# Substitutions in a nanobody against an L-PSP family endoribonuclease

The target, an endoribonuclease L-PSP family protein: MSVQRIQTNDRLSGATIFSDLVFLSGQVPSDRSQDVAGQTAQVLEKIDALLTEAGSDRSRMLSAQIWLKDIEKDFAAMNAVWSEWLPAGCAPARATVEARLASADVLVEIMVIAVRKAA

The starting nanobody: QVQLVESGGGVVQPGRSLRLSCAASGFNSLILGEGWYRQAPGKQRELVASIKILSGELNYADSVKGRFTISRDNSKNTMYLQMNSLKPEDTAVYYCARKAISTIGDSKVYIYWGQGTQVTVSS

This is the structural model for those sequences.
Amino acid sequence: MSVQRIQTNDRLSGATIFSDLVFLSGQVPSDRSQDVAGQTAQVLEKIDALLTEAGSDRSRMLSAQIWLKDIEKDFAAMNAVWSEWLPAGCAPARATVEARLASADVLVEIMVIAVRKAA
Amino acid sequence: QVQLVESGGGVVQPGRSLRLSCAASGFNSLILGEGWYRQAPGKQRELVASIKILSGELNYADSVKGRFTISRDNSKNTMYLQMNSLKPEDTAVYYCARKAISTIGDSKVYIYWGQGTQVTVSS
């Protein structure tokens, strides 16, 4: 079995696929002038696109890691967007923690692992 | 200015149909959900139907399942409630509501309400 890669550059892949498992890189917002609710929505849209390209979807996530720049301030708003985005009964295993992110204007980063749809 | 405007209410006989519309304007926030609520005289306001915008999930009160259908037209920023096989117990003021969260500023969840439209089902 070989590793498939999606949206690869010289530093990372947007996603890697081995067997039926899909690993997404951490996704960050493009428009960082928005608050955490807007940034979360952008991140989730990017995740949707990568999952679709990898033959998966948001109902098939196994694991999610969420990093917030300021968890005390932003957890509730991030969670409101996340919970509205999830299909019923399809929440992945999840960890949410505070971290200093790679750019000061990034408020949220999300990384997911999913399973591909059956061929 | 944020505004929700209901229309389409009226007086109809049992067994007939009505279609309610809710036109939204002035929102510059992320829309999380939309729905229809109703309040009959002397009763508490109750959920009739709702939609989670980001997932597309629909919910209906048991009393209206199979008779009412909620839908949206994103190009018109308008939500609809198709009410078929109307019964006298459906008589109420119907309100549309929108759940939104600011994408700039305080990131708080707000619920916005329309002014309501009367639906009366009587012989």

The site spans two helical stretches of the target, around Ala37 and Val81, and neighbouring loops. The nanobody's CDR1 and CDR2 loops lie near target Val81 and Glu84, while CDR3 reaches target Asp35.

Numbering is sequential along each chain, and residues belong to the binder unless identified as the target's. Each mutant is compared with the parent sequence, the best design so far. All structures and binding changes here are computed predictions rather than laboratory observations.

## K52S and L54I

Lys52 rests against target Glu84. Leu54 contacts target Val81, Glu84 and Trp85, and its backbone hydrogen-bonds to target Arg58. What's the verdict on K52S with L54I? Strongly unfavourable: predicted binding is much weaker, with no reliable pose. Shortening one side chain or moving the other's branch point may spoil the fit.

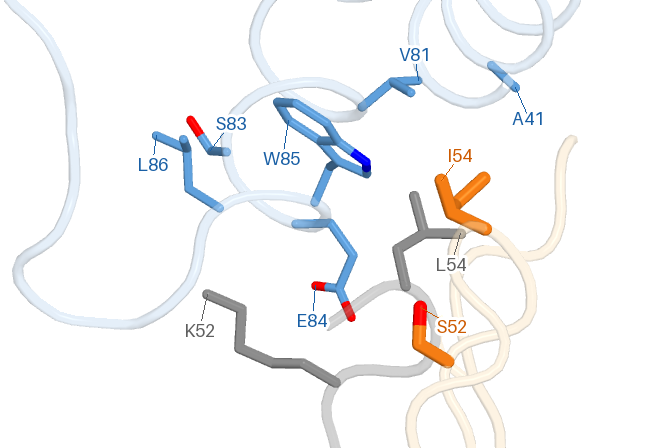
K52S and L54I near target Val81, Glu84 and Trp85, with old side chains gray, new ones orange and target residues blue. Each close-up shows one of several predicted models, with close polar atoms joined by dashes; some don't hold up in repeat predictions, and the text doesn't count them.

## G33R, K52R and E57D

Gly33 makes no steady contact, Lys52 meets target Glu84, and Glu57 grazes target Ala88. Do these substitutions strengthen the binder's hold? Yes, predicted binding strengthens, and this becomes the parent sequence. Both arginines form salt bridges with target Glu84, while Arg52 and Asp57 hydrogen-bond to the target backbone at Ser83 and Ala88, respectively. Charge pairing probably helps, though no substitution is isolated.

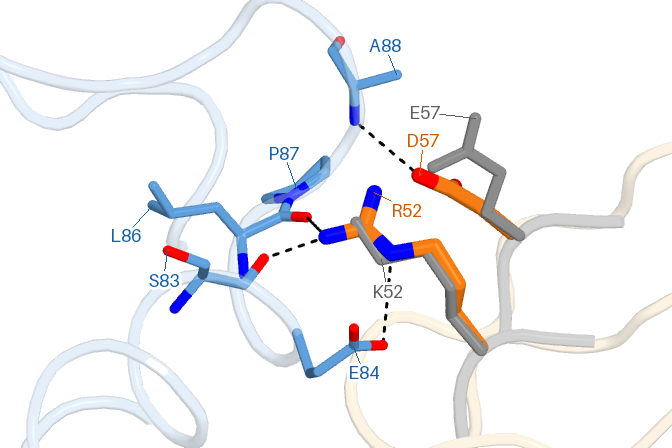
K52R and E57D near target Ser83, Glu84 and Ala88.

## R52Y and L54M

Arg52 bonds to target Ser83 and Glu84; Leu54 lies against target Glu84 and Trp85. Does this pair render the binder less effective? Yes, it is predicted to bind less well. Met54 reaches target Ala41, Val81 and Trp85, but Tyr52 merely leans on target Glu84. The lost salt bridge and hydrogen bond may outweigh any added packing.

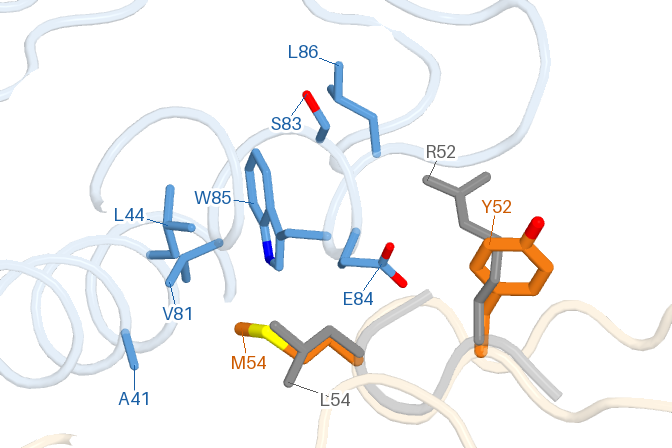
R52Y and L54M near target Ala41, Val81 and Glu84.

## L30W, D57F and G105I

Leu30 touches target Ala41 and Val81, Asp57 bonds to target Ala88, and Gly105 brushes target Asp35. What's the verdict on enlarging all three? Unfavourable, with far weaker predicted binding. No dependable pose emerges; crowding is one possible cause.

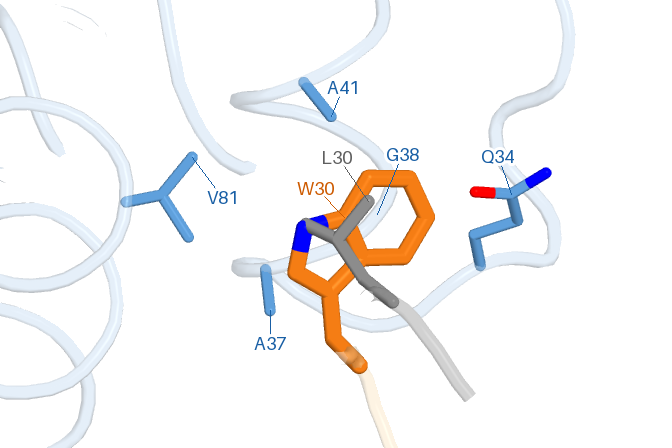
L30W near target Ala41 and Val81.

## L30I, D57Y and S107F

Leu30 sits against target Ala41 and Val81, while Asp57 and Ser107 hydrogen-bond to target Ala88 and Asp35, respectively. Does this mutant hold on more strongly? No, modelled binding gets much weaker, and its placement is uncertain. Aromatic rings may fit poorly where short polar groups sat.

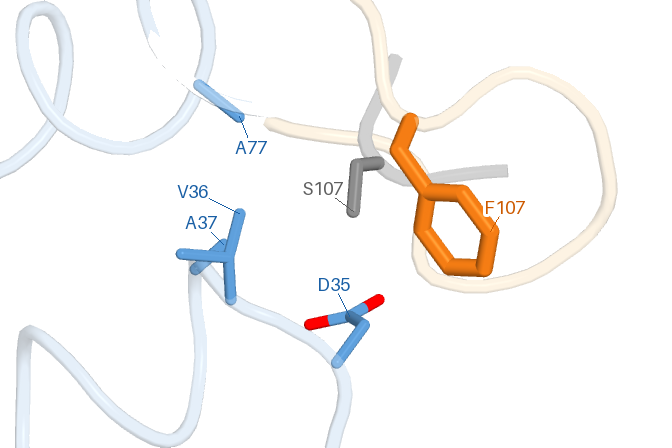
S107F near target Asp35 and Ala37.

## I101Y, S102H and T103L

Ile101 contacts target Ala37 and Ala77, Ser102 skims target Asp35 and Ala37, and Thr103 pairs backbones with target Asp35. Do these replacements make the binder less effective? Yes, far less in the prediction, which yields no trustworthy complex. The added bulk may push CDR3 away.

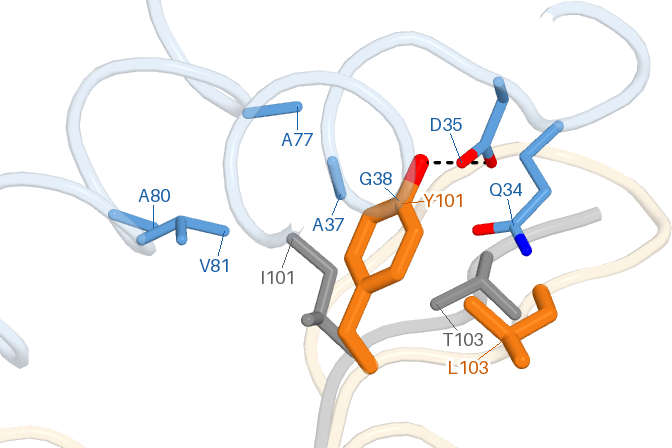
I101Y and T103L near target Asp35, Ala37 and Ala77.

## L32R, I104N and G105H

Leu32 touches target Glu84, and Ile104's backbone bonds to target Asp35, which Gly105 grazes. How does this more polar trio fare? Unfavourably: expected binding falls sharply, without a reliable pose. Adding positive charge near target Glu84 apparently does not guarantee a gain.

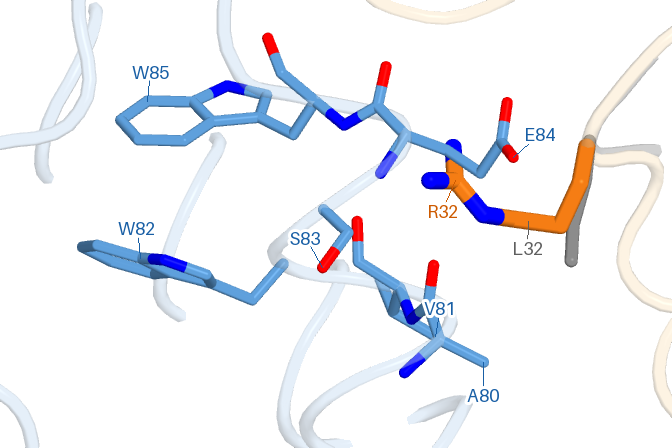
L32R laid onto the earlier design's pose, near target Val81 and Glu84.

## V109E and I111D

Val109 only brushes target Ala80, and Ile111 has no steady contact. Do two acidic residues strengthen the hold? Yes, predicted binding improves, and both join the parent sequence. Neither gains a contact. Elsewhere, Ile101 now meets target Val81 and Ile104 meets target Gln34, while Lys99 loses its salt bridge to target Glu84. CDR3 may settle differently, but the contacts do not clearly explain the gain.

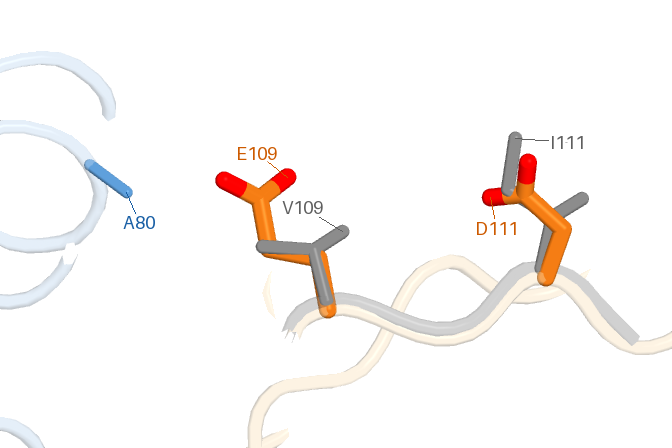
V109E and I111D with target Ala80.

## L32T, G105Y and S107N

Leu32 rests on target Glu84, Gly105 skims target Asp35, and Ser107 hydrogen-bonds to the target backbone at Ala37. Is this mutant less effective? Yes, computed binding is far poorer. With no credible pose, lost packing cannot be distinguished from a disturbed loop.

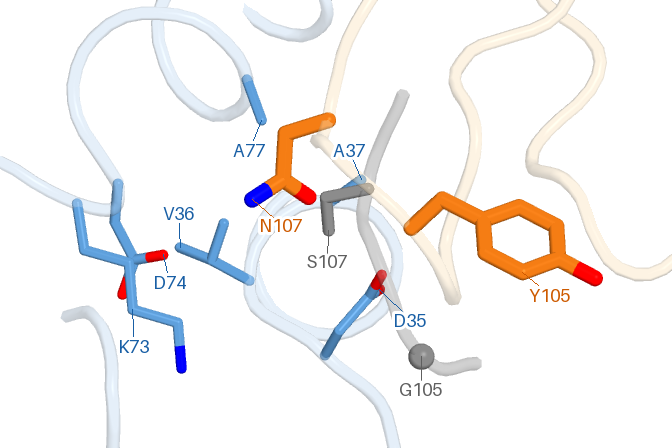
G105Y and S107N near target Asp35 and Ala37.

## L32W, L54M and G105A

Both leucines contact target Glu84, and Gly105 lightly touches target Asp35. What's the verdict on these hydrophobic replacements? Unfavourable, with much weaker predicted binding and no settled placement. Shape may matter here as well as hydrophobicity.

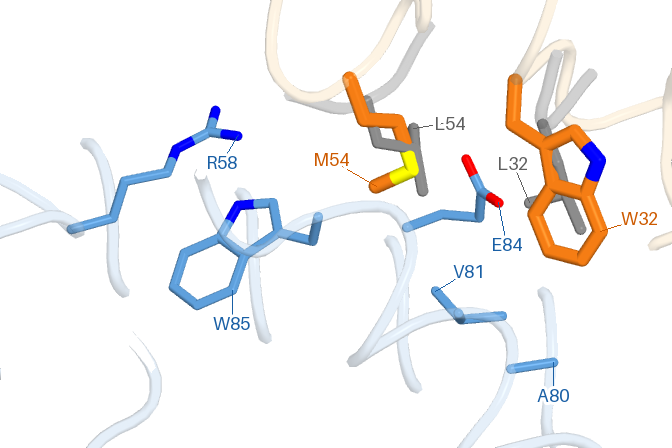
L32W and L54M near target Val81, Glu84 and Trp85.

## L54Q, I104N and D106N

Leu54 lies against target Glu84 and Trp85, Ile104 meets target Gln34, and Asp106 grazes target Asp35. Do three amides strengthen the hold? No, modelled binding weakens greatly. The pose is unresolved, but losing two hydrophobic side chains could be costly.

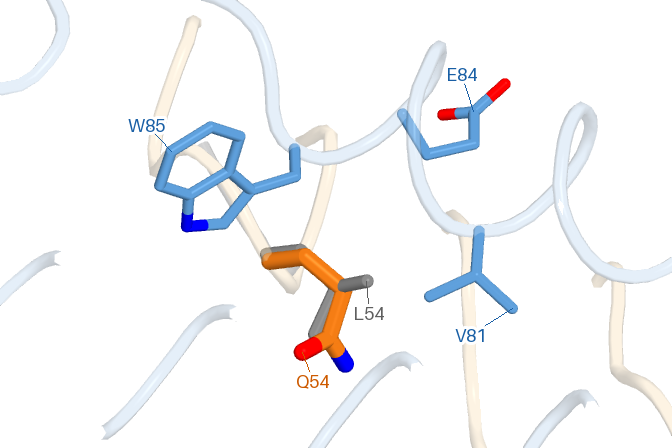
L54Q near target Val81, Glu84 and Trp85.

## S55W, I104N and S107M

Ser55 pairs backbones with target Glu84, Ile104 touches target Gln34, and Ser107 bonds to target Ala37. Do these substitutions render the binder less effective? Yes, by a wide predicted margin. No reliable complex emerges; perhaps the serine positions lack room for large groups.

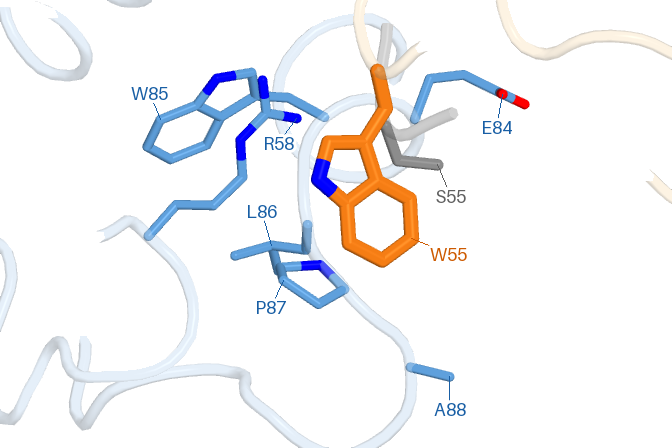
S55W near target Arg58, Glu84 and Trp85.

## D57E and I104Y

Asp57 hydrogen-bonds to the target backbone at Ala88, and Ile104 rests against target Gln34. What's the verdict on this pair? Neutral: predicted binding is about unchanged, and the parent sequence stays. Glu57 loses the hydrogen bond, while Tyr104 keeps the packing and adds a backbone bond to target Asp35. The effects may cancel, or both may be small.

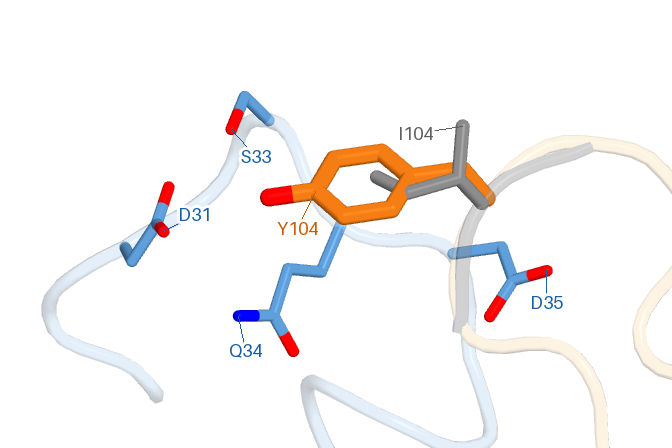
I104Y near target Gln34 and Asp35.

## L32P and T103E

Leu32 contacts target Glu84; Thr103 pairs backbones with target Asp35 and covers target Gly38. Do proline and glutamate tighten the hold? No, expected binding gets far weaker, with no dependable pose. Proline may distort CDR1, or glutamate may be repelled by acidic target residues.

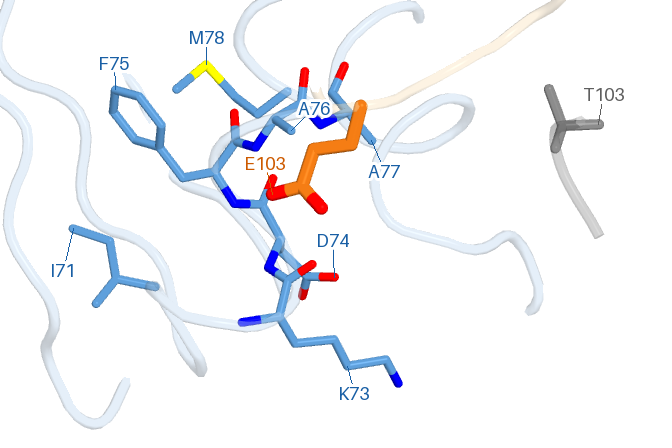
T103E laid onto the earlier design's pose, with target Lys73, Asp74 and Ala77.

## R33K, R52S and I104T

Both arginines form salt bridges with target Glu84, Arg52 also bonds to the target backbone at Ser83, Glu84 and Leu86, and Ile104 meets target Gln34. Are smaller residues less effective? Yes, predicted binding weakens. Lys33 keeps a salt bridge and Ser52 hydrogen-bonds to target Glu84, but Arg52's bonds to the backbone vanish and Thr104 only grazes target Asp35. These losses plausibly explain the decline.

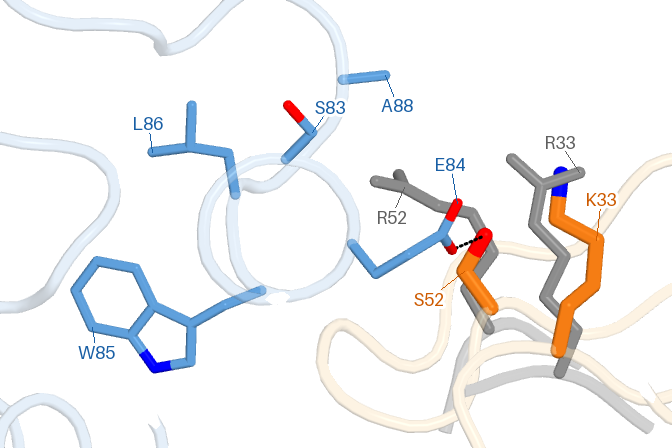
R33K and R52S near target Ser83, Glu84 and Leu86.

## S102G, T103I and I104Y

Ser102 skims target Ala37, Thr103 engages target Asp35 and Gly38, and Ile104 touches target Gln34. What's the verdict on this trio? Favourable: predicted binding improves, and the mutant becomes the parent sequence. Ile103 keeps threonine's contacts and adds target Ala37, Tyr104 gains a hydrogen bond to target Gln34, and Gly102 stays peripheral. Isoleucine may suit alanine's nonpolar surface, though the three contributions cannot be separated.

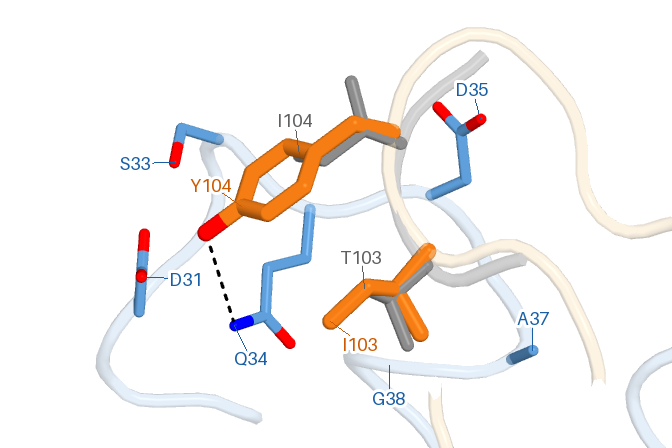
T103I and I104Y near target Gln34, Asp35 and Ala37.

## R33G, R52K and D106P

The arginines pair with target Glu84, and Asp106's backbone now bonds to target Asp35. Do two reversions and a proline strengthen the hold? No, modelled binding gets weaker. Lys52 still bonds to target Ser83 and Leu86, but both salt bridges disappear. Proline has no backbone NH, and positions 105 and 106 lose their bonds to target Asp35. Either set of losses could contribute.

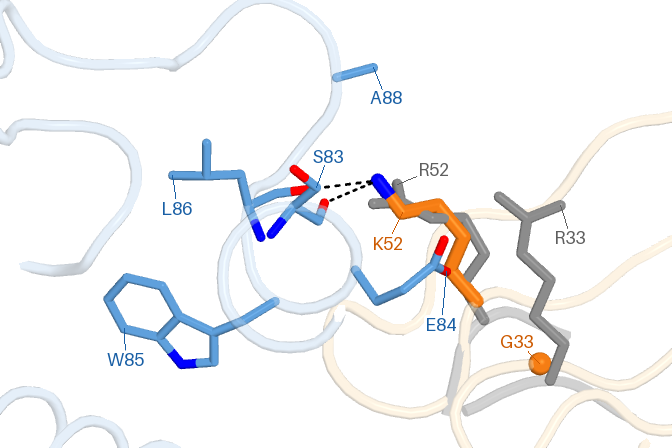
R33G and R52K near target Ser83, Glu84 and Leu86.

## R52V, I103K and Y104T

Arg52 bonds around target Glu84, Ile103 covers target Ala37 and Gly38, and Tyr104 bonds to target Gln34. Does replacing them leave the binder less effective? Yes, predicted binding is far weaker, and the pose is uncertain. The substitutions may undermine both ends of the interface together.

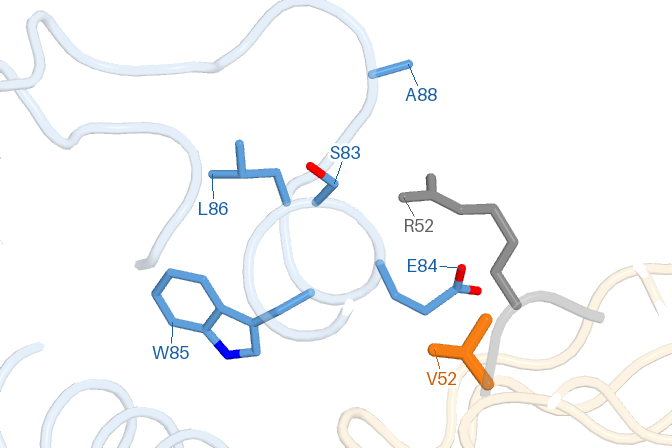
R52V near target Ser83, Glu84 and Leu86.

## What this target wants from a binder

The best design carries G33R, K52R, E57D, S102G, T103I, I104Y, V109E and I111D. It is predicted to bind far better than the starting nanobody, with moderate confidence in the modelled interface.

Its sequence: QVQLVESGGGVVQPGRSLRLSCAASGFNSLILREGWYRQAPGKQRELVASIRILSGDLNYADSVKGRFTISRDNSKNTMYLQMNSLKPEDTAVYYCARKAIGIYGDSKEYDYWGQGTQVTVSS

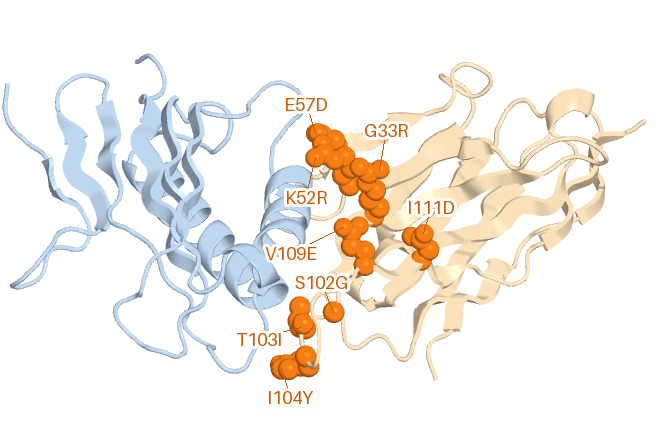
The final complex, with the target pale blue, the binder pale orange and side chains that differ from the start as orange spheres.

The predictions favour arginines at binder positions 33 and 52, both pairing with target Glu84, with Arg52 also donating hydrogen bonds to the nearby target backbone. They favour aliphatic side chains at 30, 32, 54, 101 and 103, which together cover target Ala37, Ala41, Val81, Trp85 and their neighbours.

At the edges, the favoured design places Asp57 by target Ala88 and Tyr104 on target Gln34, while the CDR3 backbone bonds to target Asp35. Acidic residues at 109 and 111 appear to help indirectly, as a pair.

The predictions disfavour mutants that replace those arginines or Leu30, Leu32 or Leu54, enlarge Ser55, Gly105 or Ser107, or put a charge at 103 or asparagine at 104. Because every mutant combines substitutions, these cautions apply to the combinations more firmly than to any single position.